# Swapping side chains on a minibinder for a DUF559 protein

The target is a DUF559 domain-containing protein from Alphaproteobacteria.

Target sequence: MRAERKTFDRAKALRRDLSLPEVVLWECLRGRRLGGLRFRRQHPVGPYVLDFYCAKPRLAVEVDGAHHDLPEQMSHDQRRDSWLGAQGIRVIRIAATDILDERALDGMLVMIAGAAEREGG

Starting binder: SARRILRIVKMADRILDRAAREAAERPELKEDPEYRQEVREIFQFLKNLPPELRKRARALRRELRRERQQ

The predicted pose of the binder on its target:
């Protein structure tokens, strides 16, 4: 509760602008457009904010490629993934370049939908 | 490359068209922070294109709008 409230407040403060890949991906996920799945954007969980999160299958989708140039960032990503895994949350990372390529994006959307169904089945 | 960027312009134009159609049905959306954020990000992308690509992007978007009205 307390950590989630702080993360929620931080998410509000950090939600000024999405990157273009995030805008494009959200267009595909919003409004239950992908297989009826309900995704939330900029979803706070524990000490982290998830780019997109679908609660029923406990599936996070993260846009990759903005902050992976530094070793410290790579260590943070590993800690984040471990923590999310301990919560039962699966993470799919999608490169920004794949989101901005229509054919690659179609493949990524199939992958996301498939991952969500495997959790349910 | 210019070809790749113009494909992104096409994707952005589809989003703007959807956003405009939704706002036509629900005018209150124009004041919604998430709606405004999405539209703002797309226009920033278009505005920041190199001048040569900006001209081509405008031409592409005019053509796409024309096609939708048929």
């Amino acid at each position: 509760m307390r950590a989630e409230r702080k993360t929620f407040d931080r998410a509000k403060a950090l939600r000024r602008d999405l990157s273009l890949p995030e805008v494009v991906l959200w267009e595909c996920l919003r409004g239950r457009r992908l297989g009826g799945l309900r995704f939330r954007r900029q979803h706070p969980v524990g000490p982290y904010v998830l780019d997109f999160y679908c609660a029923k299958p406990r599936l996070a989708v993260e846009v990759d490629g903005a902050h992976h140039d530094l070793p410290e960032q790579m260590s943070h990503d590993q800690r984040r993934d471990s923590w999310l895994g301990a919560q039962g949350i699966r993470v799919i990372r999608i490169a920004a370049t794949d989101i901005l390529d229509e054919r690659a994006l179609d493949g990524m959307l199939v992958m996301i939908a498939g991952a969500a169904e495997r959790e349910g089945g | 490359s210019a070809r790749r960027i113009l494909r992104i312009v096409k994707m952005a134009d589809r989003i703007l068209d959807r956003a405009a159609r939704e706002a036509a049905e629900r005018p209150e959306l124009k004041e919604d922070p998430e709606y405004r954020q999405e539209v703002r990000e797309i226009f920033q992308f278009l505005k920041n294109l190199p001048p040569e690509l900006r001209k081509r992007a405008r031409a592409l978007r005019r053509e796409l709008r024309r096609e939708r009205q048929q």

None of these binders has been made or tested; every structure and binding effect is a computed prediction.

## R18D and R40V

The first design pairs R18D, in the binder's first helix, with R40V, in its third. Computed binding goes down sharply, so the starting binder remains the current lead.

In the lead, binder R18 forms a salt bridge with target E27, despite lying near the target's positive R30 and R33, and binder R40 forms another with target D17. Neither replacement can keep its bridge, and the variant has no reliable bound position. Either swap could be responsible.

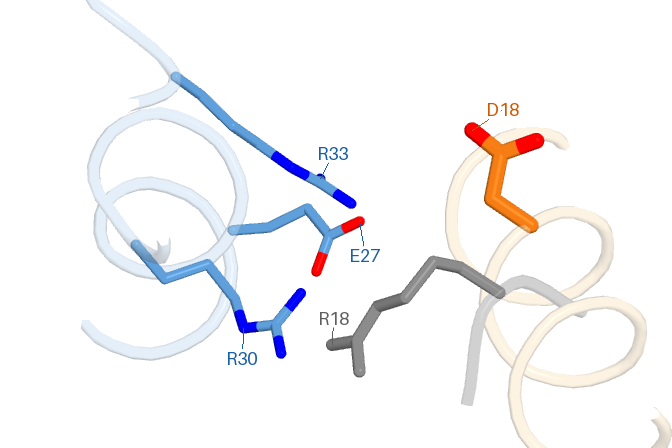
R18D overlaid on the lead's pose, with the old side chain gray, the new one orange, and target E27, R30 and R33 blue. Here and below, any dashes link polar atoms that lie close in one sampled model; the discussion ignores those that don't recur across predictions.

## E41M

E41M, in the binder's third helix, is predicted to be harmful and is dropped. The glutamate lies against target L18, S19, L20 and V23 and hydrogen-bonds to the backbone of L20. With methionine, the binder docks differently, and the new side chain meets target P21 and L100. A hydrophobic residue looks reasonable among leucines and a valine, but this long one may be the wrong shape.

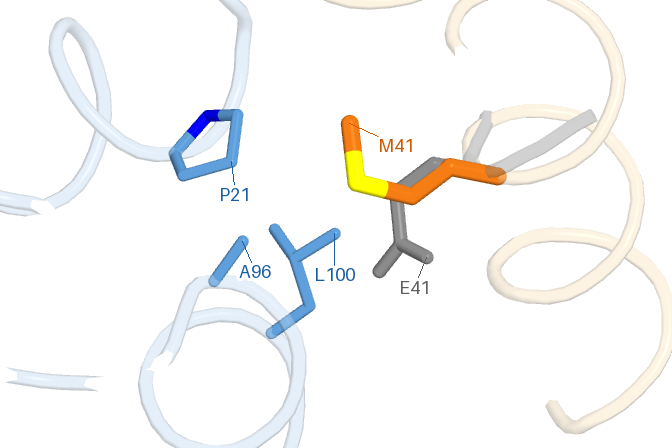
E41M with target P21, A96 and L100, the old binder overlaid on the new pose.

## R18E and F45V

Combining R18E in the binder's first helix with F45V in its third sends computed binding far down, and the lead stays. No convincing complex emerges. Glutamate would face target E27 with a like charge where arginine makes a salt bridge, while valine may fall short of target L20, on which the phenylalanine rests. This design cannot separate the two effects.

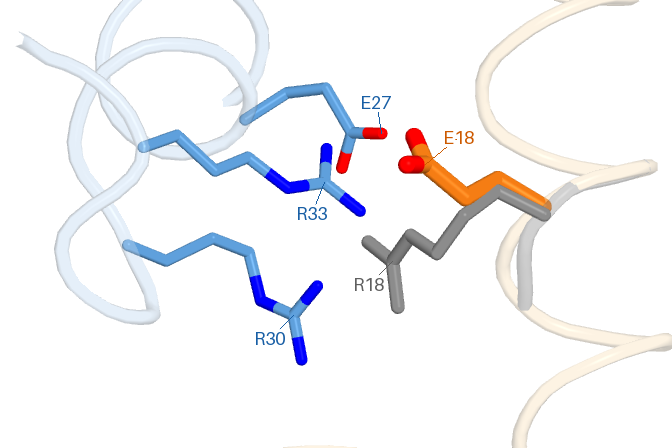
R18E overlaid on the lead's pose, with target E27, R30 and R33.

## I15W

Computed binding goes down with I15W, in the binder's first helix, so isoleucine stays. It nestles against target V24 and E27, whereas the tryptophan variant cannot be placed with confidence. The large double ring probably needs more room than this spot offers.

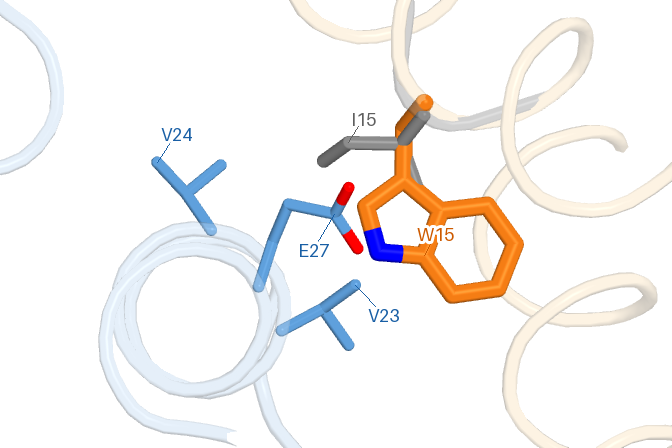
I15W overlaid on the lead's pose, with target V23, V24 and E27.

## E38D and R40F

Two swaps in the binder's third helix, E38D and R40F, are together predicted to be very harmful, and neither is kept. Binder E38 touches target V23, hydrogen-bonds to W26 and forms a salt bridge with R41. Aspartate keeps the charge with less reach, and phenylalanine cannot replace binder R40's bridge to target D17. Without a dependable pose for the variant, it is unclear which change matters.

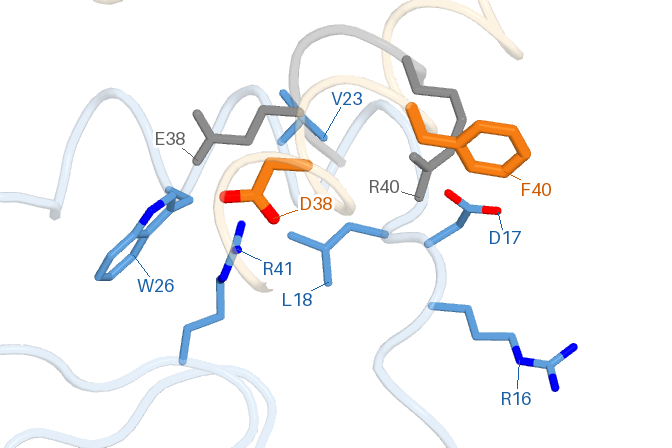
E38D and R40F overlaid on the lead's pose, with target R16, D17, L18, V23, W26 and R41.

## Q37E and R40F

Here R40F joins Q37E, also in the binder's third helix. Computed binding falls steeply, leaving the lead unchanged. Binder Q37 only grazes target R16, D17, L18 and R41. Adding a negative charge while removing the arginine that pairs with target D17 could make this stretch repel that aspartate, though the variant gives no trustworthy structure to check.

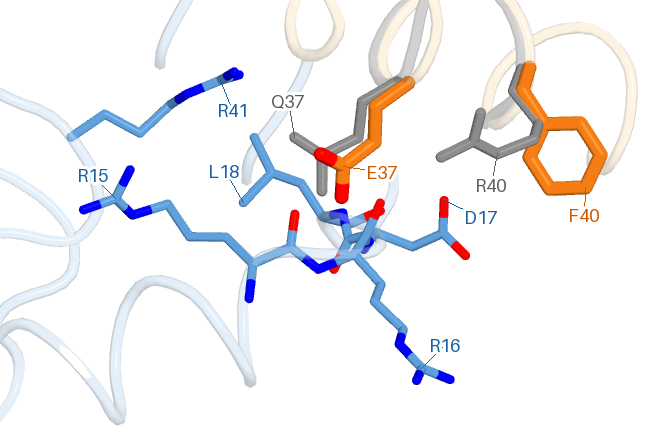
Q37E and R40F overlaid on the lead's pose, with target R15, R16, D17, L18 and R41.

## Q37E

On its own, the binder swap Q37E is predicted to be very harmful, and it is discarded. Again no clear pose appears, so the damage does not require R40F. Glutamine and glutamate are nearly the same size, which points to charge or hydrogen bonding. Despite the target's nearby arginines, an acid may sit badly beside target D17. Even a residue with little contact can be hard to replace.

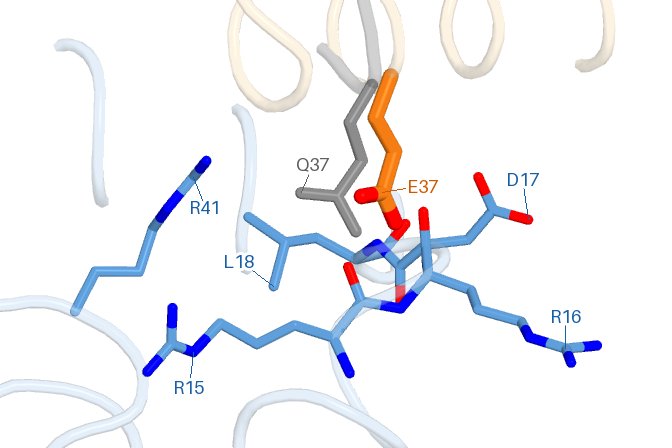
Q37E overlaid on the lead's pose, with target R15, R16, D17, L18 and R41.

## R3E and E38T

The next design carries R3E in the binder's first helix and E38T in its third. Computed binding goes up substantially, and this becomes the current lead.

Binder position 3 has no lasting contact with the target before or after. At position 38, threonine keeps the contact with target V23 but gives up the hydrogen bond to W26 and the salt bridge with R41. Elsewhere, binder R18 shifts its packing from target R30 to R33, and binder E22 gains a salt bridge with that same R33.

Threonine may let the helices settle better, or R3E may help by making the binder less positive toward an arginine-rich site. Neither swap can take the credit alone.

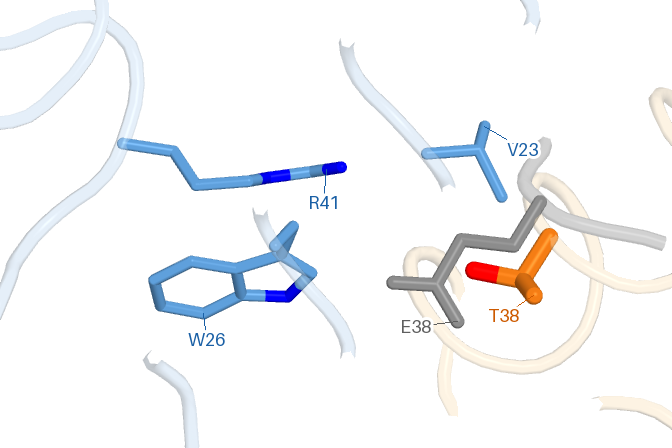
E38T with target V23, W26 and R41.

## E34R

Reversing a charge in the binder's third helix with E34R is predicted to be very harmful, and the new lead stands. Binder E34 lies against target R41 and forms a salt bridge with it. An arginine would probably repel that partner. The binder adopts a different pose, in which its R34 ends up against another positive residue, target R15.

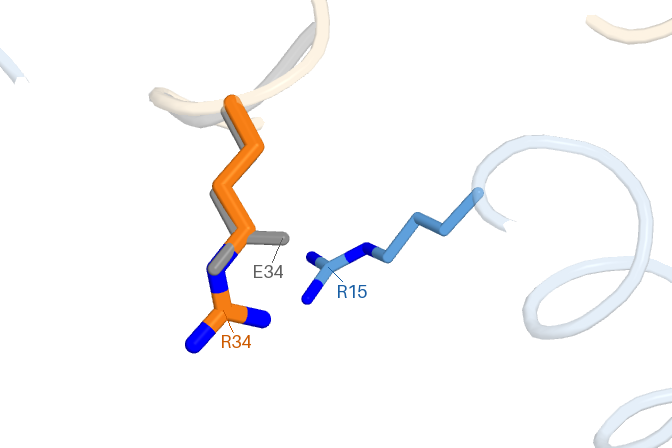
E34R with target R15, the old binder overlaid on the new pose.

## E34D

E34D, at the same binder position, is predicted to be harmless but brings no gain, so glutamate stays. The shorter aspartate loses the packing against target R41 and preserves the salt bridge. Set beside E34R, this suggests that charge matters more here than length.

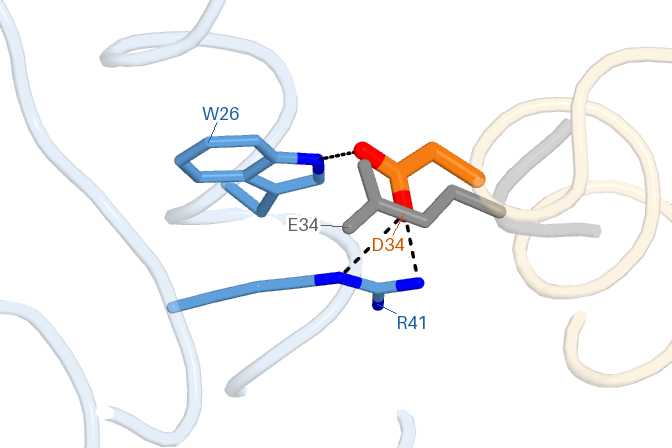
E34D with target W26 and R41.

## I8V

With I8V in the binder's first helix, computed binding is essentially unchanged, and the lead keeps isoleucine. Both side chains rest on target L100. Valine is one carbon smaller but still branched and hydrophobic, which appears to be enough for this contact.

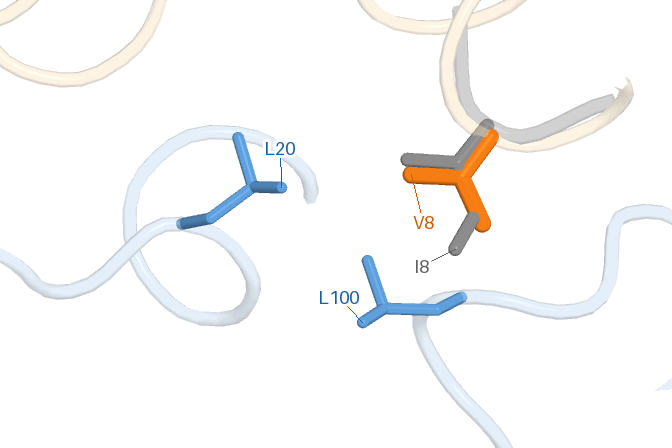
I8V with target L20 and L100.

## M11Y and Q37D

M11Y in the binder's first helix and Q37D in its third together drive computed binding far down. Both are dropped.

In the current lead, binder M11 fits against target L100 and E102, and binder Q37 hydrogen-bonds to target R41. The variant has no reliable docking position. A rigid tyrosine ring may not fit where flexible methionine does, and aspartate may repeat the trouble seen with an acid in Q37E. The tyrosine's own effect remains unknown.

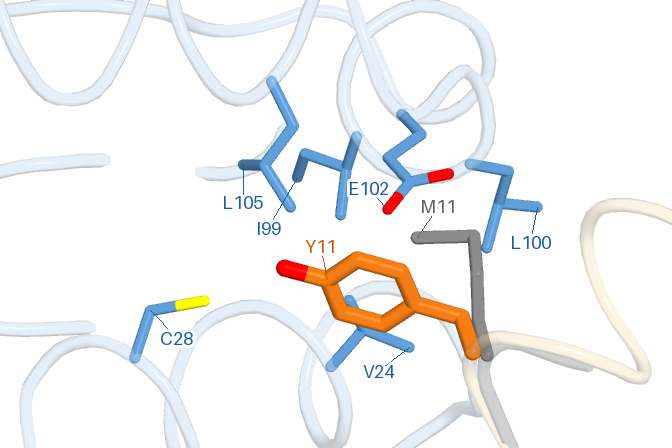
M11Y with target V24, C28, I99, L100, E102 and L105.

## I15V and E34A

This design trims side chains in the binder's first and third helices, with I15V and E34A. The pair is predicted to be very harmful and is not carried forward.

The binder moves to another pose. Its position 15 trades target V24 and E27 for L18, and its position 34 trades target R41 for R15. Losing the acid is a plausible cause, given the other swaps at position 34, but the smaller valine may also contribute.

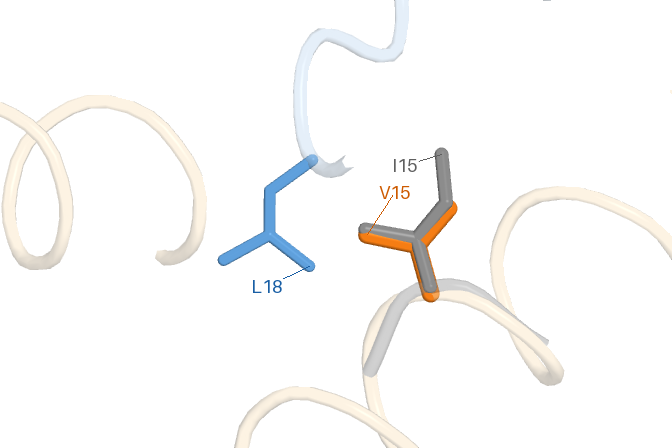
I15V with target L18, the old binder overlaid on the new pose.

## S1N and P51E

S1N changes the binder's N-terminal loop, and P51E its fourth helix. Computed binding drops a long way, so the lead holds. Neither original residue makes steady contact with the target, yet the variant lacks a credible bound pose. The contacts do not explain this result.

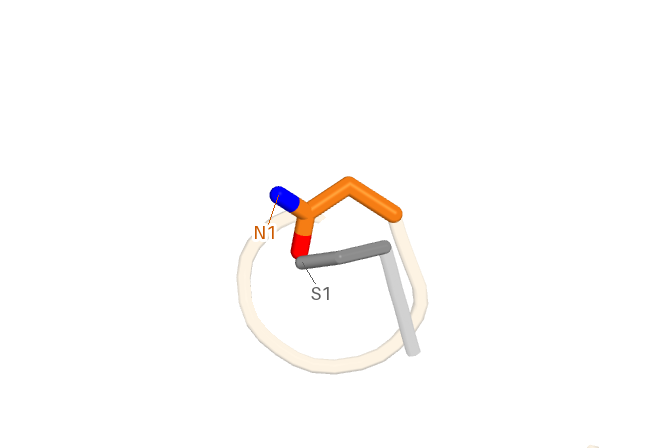
S1N overlaid on the lead's pose, with no target residue close enough to draw.

## E41V

E41V, in the binder's third helix, is predicted to be helpful. It joins R3E and E38T in the current lead.

Before the swap, the glutamate touches target S19 and V23. Valine keeps V23 and now lies against target D17 and L20. A compact hydrophobic side chain seems to suit the patch formed by L20 and V23, and removing a negative charge near D17 may help too. Methionine's poorer showing, albeit in the starting binder, suggests that shape counts as well as hydrophobicity.

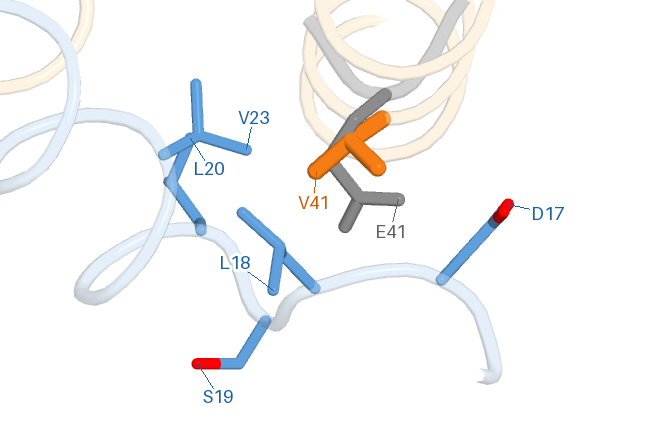
E41V with target D17, L18, S19, L20 and V23.

## T38R and R40K

Making T38R and R40K in the binder's third helix leaves computed binding about level, and the lead is retained.

Like threonine, the new arginine touches target V23. It also reaches target W26 and R30 and forms a salt bridge with E27, at the price of sitting near R30's positive charge. Meanwhile, the lysine fails to keep binder R40's bridge to target D17 or any other steady contact. Gains and losses may cancel, or both swaps may matter little.

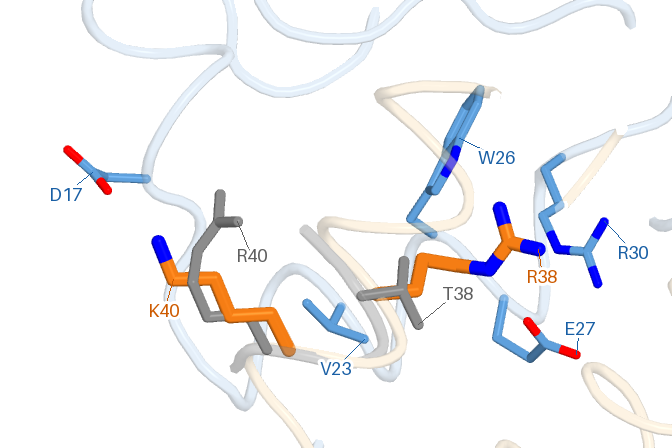
T38R and R40K with target D17, V23, W26, E27 and R30.

## V41W

V41W, in the binder's third helix, brings computed binding down sharply, so valine stays. Tryptophan touches target D17 and L18 and hydrogen-bonds to the backbone of L18, but loses L20 and V23. Its neighbours suffer too: binder Q37 loses its hydrogen bond and packing with target D17, and binder T38 comes away from target V23. The bulky ring probably keeps this part of the helix from seating closely.

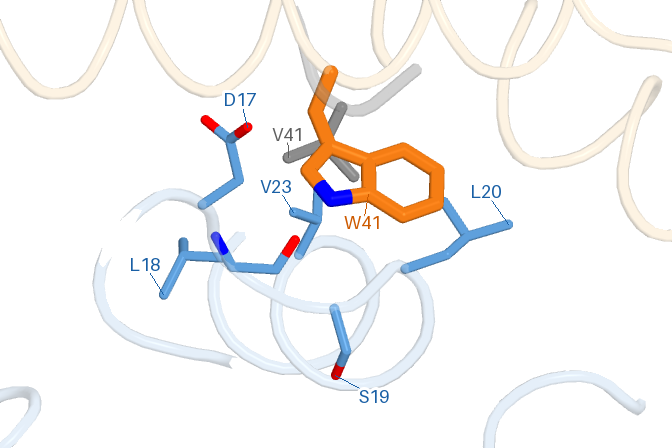
V41W with target D17, L18, S19, L20 and V23.

## R3E, E38T and E41V together

The best design in the series carries R3E, E38T and E41V. Its predicted binding is far better than the starting binder's, and its interface is modelled with confidence.

Final binder: SAERILRIVKMADRILDRAAREAAERPELKEDPEYRQTVRVIFQFLKNLPPELRKRARALRRELRRERQQ

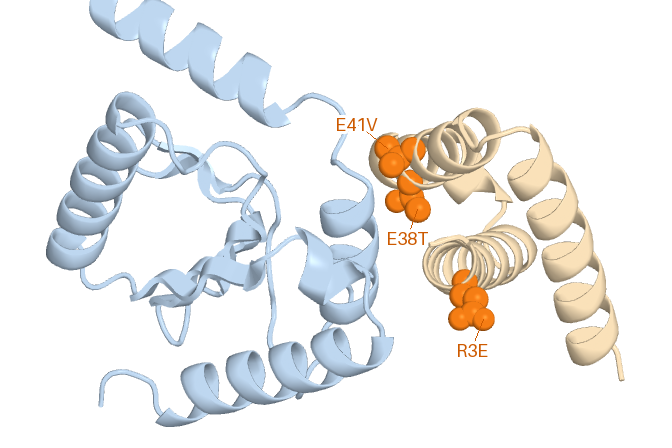
The whole final complex, with the target pale blue, the binder pale orange, and the side chains changed by R3E, E38T and E41V as orange spheres.

## What this target wants from a binder

The predictions favor hydrophobic contacts from two helices, supported by charged partners. On the binder's first helix, I8 and M11 cover target L100, and I15 meets target V24. Valine serves equally well at position 8, while tryptophan is disfavored at 15. Binder R14, R18 and E22 supply salt bridges to target E102, E27 and the R30/R33 pair, respectively, though none is swapped in isolation.

On the third helix, binder T38, V41, I42 and F45 cover target L20 and V23. Position 41 does best with compact, hydrophobic valine, while position 38 appears to accommodate threonine or arginine. Binder position 34 favors an acid of either length near target R41, and in the final model its glutamate also hydrogen-bonds to target W26. Binder position 37 favors neutral glutamine, which ends up hydrogen-bonded to target D17 and R41. Binder R40 pairs with target D17, although that bridge is dispensable in the design carrying T38R and R40K.

On the binder, the predictions argue against long or bulky side chains at 41, a large ring at 15, a positive charge at 34 and an acid at 37. Acids at 18 also look risky, though that evidence comes only from paired swaps.